Side chains at the interface of a minibinder and a plasmid stabilization protein

The target is a bacterial plasmid stabilization protein: MNVVWSPLALEKLTDAAEFIALDDPVAAGRWVNDVFDKAQLLATMPEMGRVVPELLNTDYREIIFGHYRIIYSLSHEIRILTVRNCRQIFTRDDI

The starting design is a 63-residue minibinder: MRDEDLTPEQRRRRDERAFRQFMRDLRAFIRRAQAARGEDKGVLQGEIRSASKRPWDAALAAQ

Backbone model:
């Protein structure tokens, strides 16, 4: 199954990486590696993420990775929609 | 040049350069993806799939 990245998700990934890099640029780079590795697992395990609790009547699922949520939709393909810090309030306007 | 040949300061500067270049490349790529139309979107997703295999390791190696 294909994994497709939205431009928004890539933008949020880079924002998160820059935030981590304020403390440690190497940790930020490693985190980006890990996020892409985790997202690639969805190609073989598309239902591994749980349904997003804030959006129960949708096809949106999430993987929790450290302090971040990787939000994706599952249909004929997996679409990475956004990346958010777990502490942020999340609504459907954030997709 | 190998890590063991670098002072801690030289290593920090190399890692910072690598991260800045990595972020510049990623943001340039995002701008292309935001502007893409039609079949160019498919090409860009192919590039993401190729580049997403531990891209930070590749960025360090390029230094």

The site is largely helical. Helix 1 of the binder lays F19, F22, M23, L26, F29 and I30 along a mostly nonpolar surface running from target L10 to V32, while binder R27 pairs with target D15 and E18. Helix 2 meets target residues including W5, N33, F36 and D37.

All structures and binding outcomes here are computed predictions rather than measurements. Each variant carries one mutation in the reference, meaning the best design so far, and is compared with it.

Variant 1. My read on F29→Y is a probable loss in predicted affinity. In helix 1, the phenylalanine rests against target L10, whereas the tyrosine finds no lasting partner, and binder R27 loses its bonds to target T14 and D15. The added hydroxyl may be unwelcome beside a leucine. The starting design remains the reference.

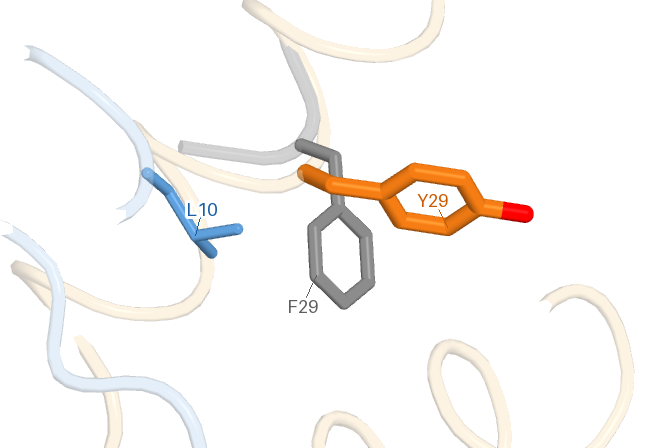
F29→Y beside target L10, with the old side chain in gray, the new one in orange and the target in blue. Only one of the repeated predictions is pictured each time, with dashes for its possible hydrogen bonds; the description keeps to bonds found in a majority of the models.

Variant 2. The E9→R form is predicted to perform better than the reference. Neither side chain at this helix 1 position holds a steady contact with the target, but the pose shifts: the backbone of binder V43 now hydrogen-bonds to that of target W5, and the backbone of binder K41 to target R79. The charge reversal presumably acts indirectly. This variant becomes the reference.

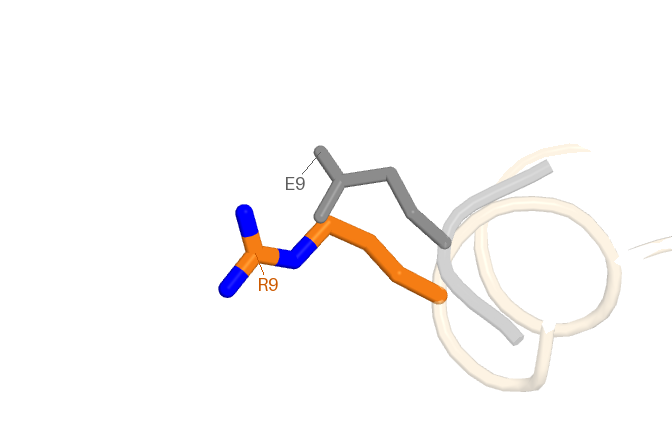
E9→R, with the old binder laid onto the new pose and no target residue near enough to draw.

Variant 3. The bottom line on Q45→W is poorer predicted binding. In helix 2, the glutamine hydrogen-bonds to target W5 and the backbone of target F36. Tryptophan leans on those residues instead and bonds to target Q40. The extra packing apparently does not repay the loss of well-placed polar bonds, so Q45 stays.

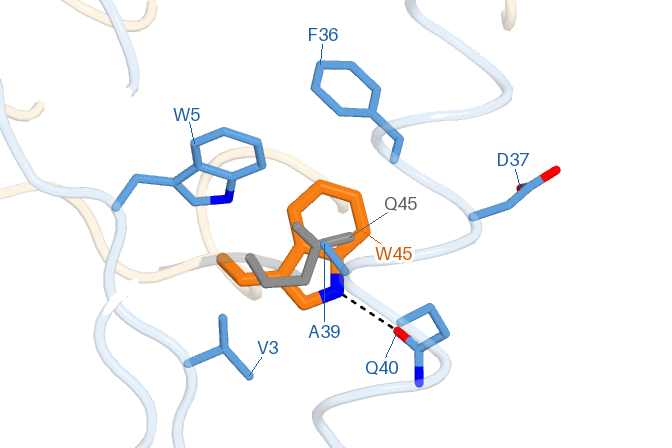
Q45→W among target V3, W5, F36, D37, A39 and Q40.

Variant 4. The F19→E variant is expected to bind far less avidly than the reference. From helix 1, the ring covers target A17, E18, A21, P25, A28 and G29; with glutamate, the binder cannot be placed reliably at all. These mostly small, nonpolar residues suit a broad ring and likely offer nothing to offset burying a charge.

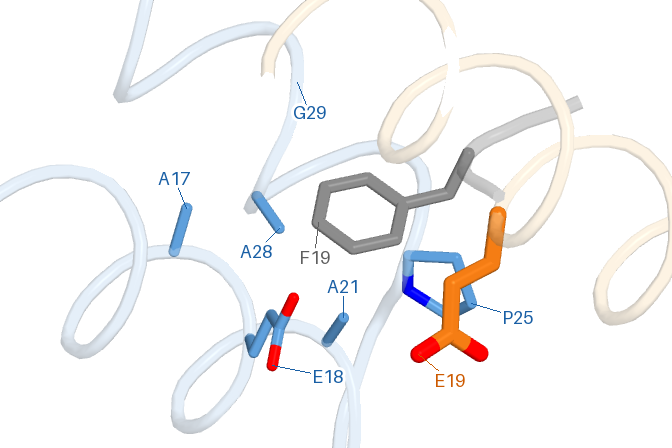
F19→E, laid onto the earlier design's pose, with target A17, E18, A21, P25, A28 and G29.

Variant 5. As modelled, the I48→V mutant should bind much less avidly than the reference. The helix 2 isoleucine touches target F36, while valine, one carbon smaller, meets target L10 in a shifted pose. The extra reach of isoleucine may be what seats this helix against the aromatic ring.

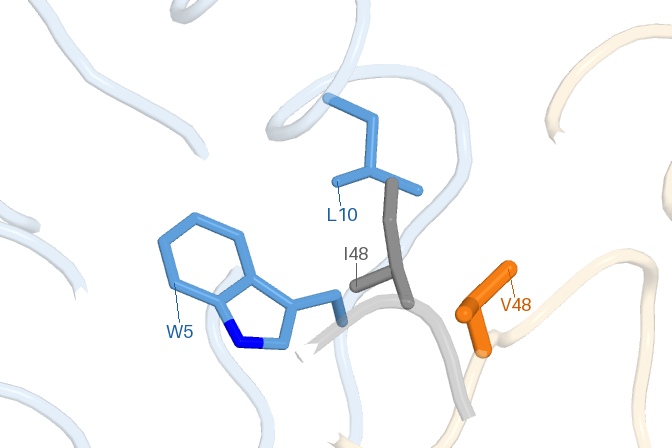
I48→V near target W5 and L10, with the old binder laid onto the new pose.

Variant 6. The computed binding call for R49→L is a loss. Both side chains contact target F36 from helix 2, but leucine cannot keep arginine's salt bridge to target D37. Binder K41 and V43 also lose contacts. A plausible cause is that the target's carboxylate is deprived of a polar partner.

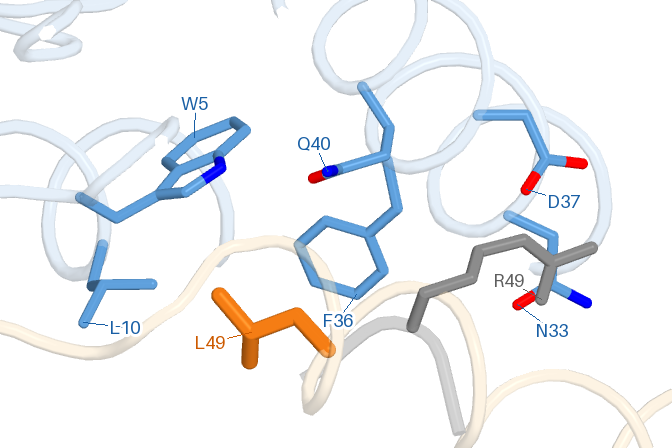
R49→L with target residues including N33, F36, D37 and Q40.

Variant 7. I read V43→F as a probable large loss in predicted affinity. Valine, in helix 2, touches target L10 and shares a backbone hydrogen bond with target W5. Phenylalanine lies against target V4, W5, S6 and R79 instead, and binder Q45 loses its backbone bond to target V3. The ring may be too bulky to sit where valine does, however many neighbors it finds.

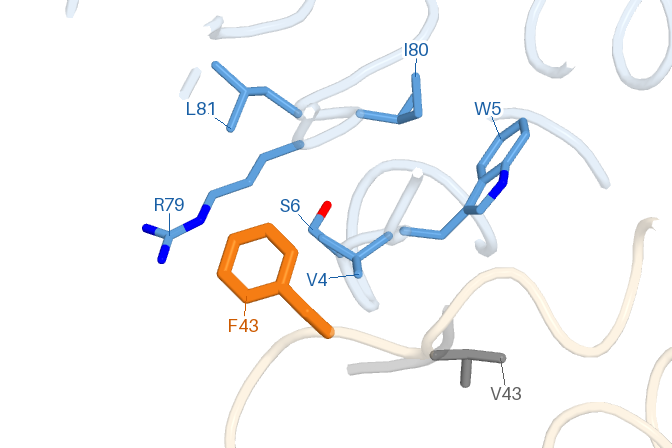
V43→F near target V4, W5, S6 and R79, with the old binder laid onto the new pose.

Variant 8. Against the target, the M23→Q form is predicted to perform far worse than the reference. Methionine extends from helix 1 over target T14 and A17, and with glutamine no dependable pose emerges. The two are similar in length, which suggests that a polar amide is a poor substitute for the greasy thioether on this patch.

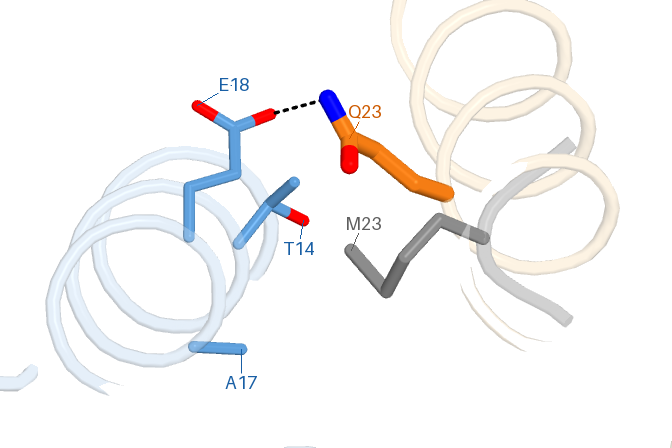
M23→Q beside target T14, A17 and E18.

Variant 9. For K53→R, the bottom line is much poorer computed binding. Lysine in helix 2 only grazes target N33, and arginine brushes target N33, D37 and Q40 just as lightly. The pose shifts, and binder K41 and V43 lose contacts. The charge is unchanged, and such faint local contacts do not explain the size of the drop.

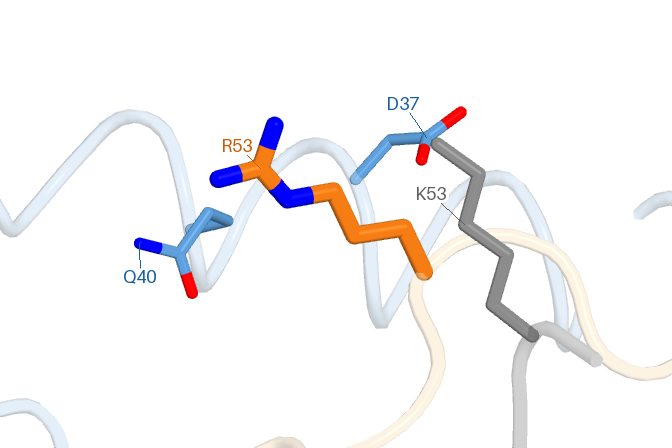
K53→R near target D37 and Q40, with the old binder laid onto the new pose.

Variant 10. The M23→L variant is predicted to bind far less avidly than the reference. Leucine keeps target T14 but trades target A17 for E18. The binder moves, and its F19 slips off target E18 and P25. Taken with the glutamine result, this suggests that the position needs methionine's flexible, unbranched shape as well as its nonpolar character.

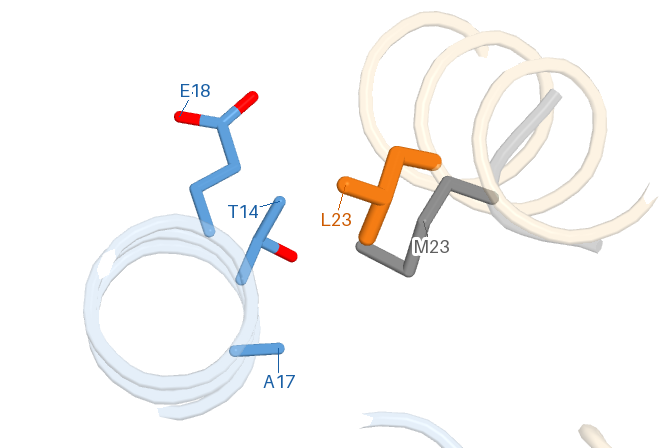
M23→L beside target T14, A17 and E18.

Variant 11. By prediction, the P55→L mutant should bind much more avidly than the reference. Neither residue has a steady target contact in this pose, but nearby binder K53 gains a salt bridge to target D37. Proline lacks the amide hydrogen that a helix uses for bonding, so replacing it may let helix 2 settle. The contacts of binder K41 and V43 disappear here too, so their loss alone is unlikely to explain earlier setbacks. This variant, carrying R9 and L55, becomes the reference.

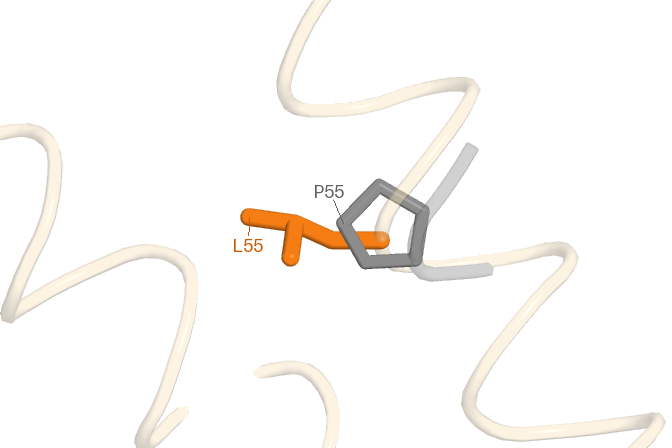
P55→L, with no target residue near enough to draw.

Variant 12. The predicted binding call for S52→Y is a large loss. The helix 2 serine hydrogen-bonds to target N33 and sits against F36. Tyrosine bonds to the backbone of target G29 instead and presses on V32, N33 and F36, while binder F22 loses touch with target G29. The ring probably crowds a spot suited to a small polar residue.

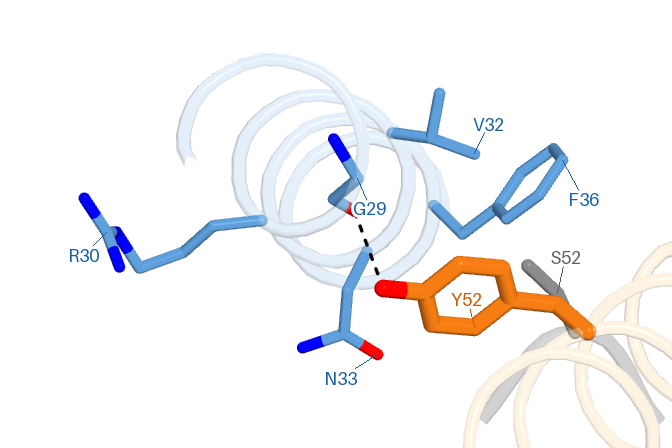
S52→Y among target G29, R30, V32, N33 and F36.

Variant 13. My read on E16→L is probably no real difference in predicted affinity. Both side chains reach target P25 from helix 1, and other contacts are unchanged. Touching the proline ring seems to need only a few carbons, with the charge incidental. The reference keeps E16.

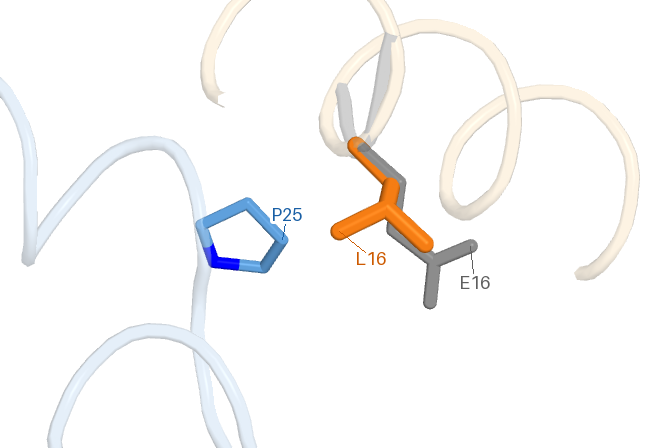
E16→L beside target P25.

Variant 14. The R12→L form is expected to perform on a par with the reference. Leucine keeps this helix 1 position against target P25 but gives up hydrogen bonds to the backbone of target L22 and D23. Elsewhere, binder D40 and V43 gain contacts. Either these compensate or the arginine's bonds are worth little, and the mutation is not carried forward.

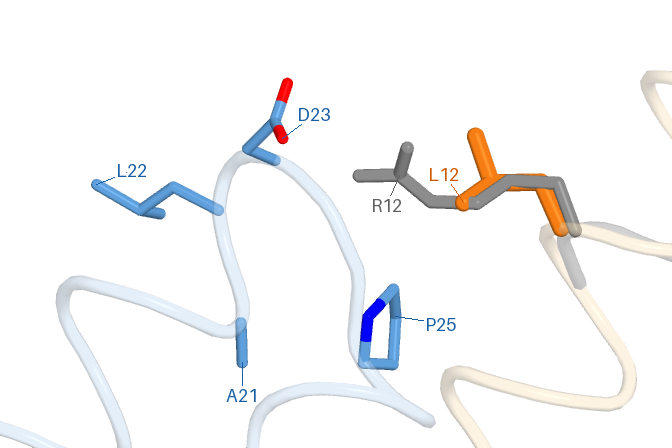
R12→L with target A21, L22, D23 and P25.

Variant 15. As modelled, the W56→F mutant should bind about as the reference does. Tryptophan in helix 2 covers target V26 and G29, and phenylalanine covers both plus target R30. The smaller aromatic ring appears sufficient but brings no advantage, so W56 stays.

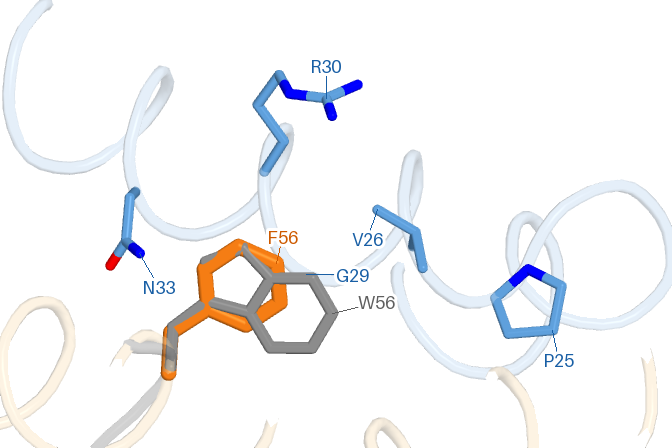
W56→F with target P25, V26, G29, R30 and N33.

Variant 16. The computed binding call for I30→V is no real change. Both residues touch target L10 from helix 1, and with valine, binder Q34 gains contacts with target W5, P7 and L10. The same trimming that is costly at binder position 48 is tolerated here, perhaps because the original partner stays within reach. The reference keeps I30.

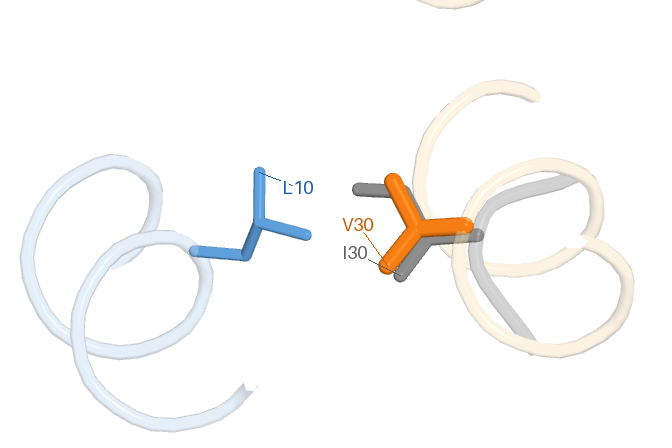
I30→V beside target L10.

Variant 17. The bottom line on G46→P is that predicted binding is essentially unaffected. Glycine in helix 2 has no steady partner, and proline only skims target V3 and Q40, while binder D40 and V43 gain contacts. Proline is often tolerated early in a helix, which may apply here. G46 is retained.

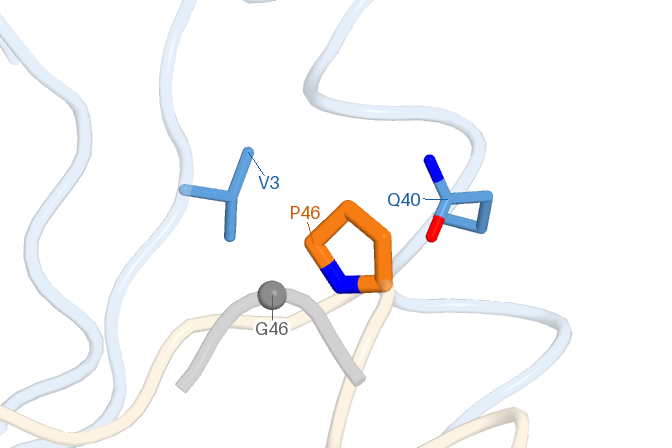
G46→P near target V3 and Q40, with the old binder laid onto the new pose.

Variant 18. The R49→H variant is expected to bind about as well as the reference. Histidine preserves the helix 2 contacts with target F36 and Q40 and replaces the salt bridge to target D37 with a hydrogen bond. Set beside the leucine result, this suggests that a polar bond to that aspartate matters more than a full positive charge. The reference is unchanged.

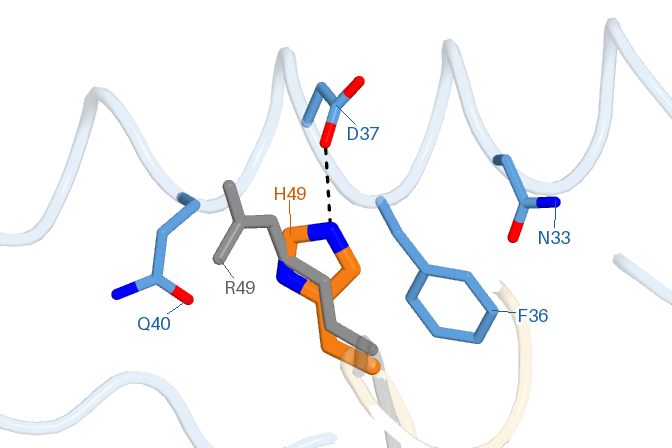
R49→H with target N33, F36, D37 and Q40.

The best design overall is variant 11, which combines E9→R and P55→L. Its interface is modelled with confidence, and it is predicted to bind far better than the starting design.

Its sequence is: MRDEDLTPRQRRRRDERAFRQFMRDLRAFIRRAQAARGEDKGVLQGEIRSASKRLWDAALAAQ

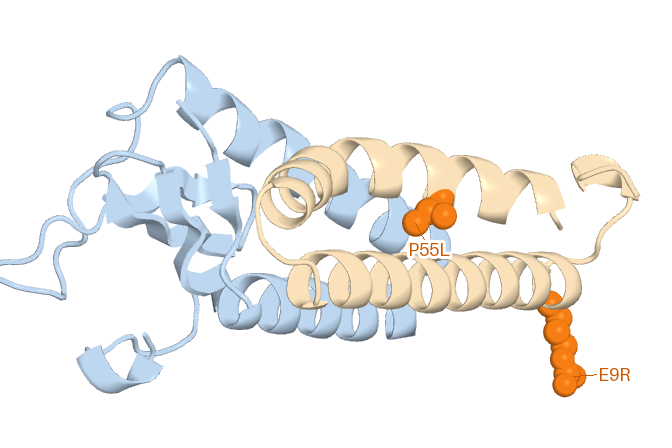
The whole final complex, with the target in pale blue, the binder in pale orange and the side chains that differ from the start as orange spheres.

On helix 1, the predictions favor nonpolar side chains closely fitted to the target: phenylalanine at binder position 19 over the patch around target A21, P25 and A28, and methionine at binder position 23 over target T14 and A17. Phenylalanine is also preferred to tyrosine at binder position 29.

On helix 2, they favor a compact valine at 43, a hydrogen-bonding glutamine at 45, isoleucine at 48 against target F36, and a small serine at 52 bonded to target N33. Target D37 is best served by arginine or histidine at binder position 49 and lysine at 53. Away from direct contact, they favor binder R9 and L55, probably through effects on pose and helix shape. Binder positions 12, 16, 30, 46 and 56 each tolerate the one alternative tried.

The changes to avoid, by these predictions, are polar groups at binder positions 19 and 23, bulky rings at 43, 45 and 52, and a purely nonpolar residue at 49. Even the conservative-looking I48→V, M23→L and K53→R shift the pose and carry large predicted losses, so this target appears to want a particular shape at those positions as well as the matching chemistry.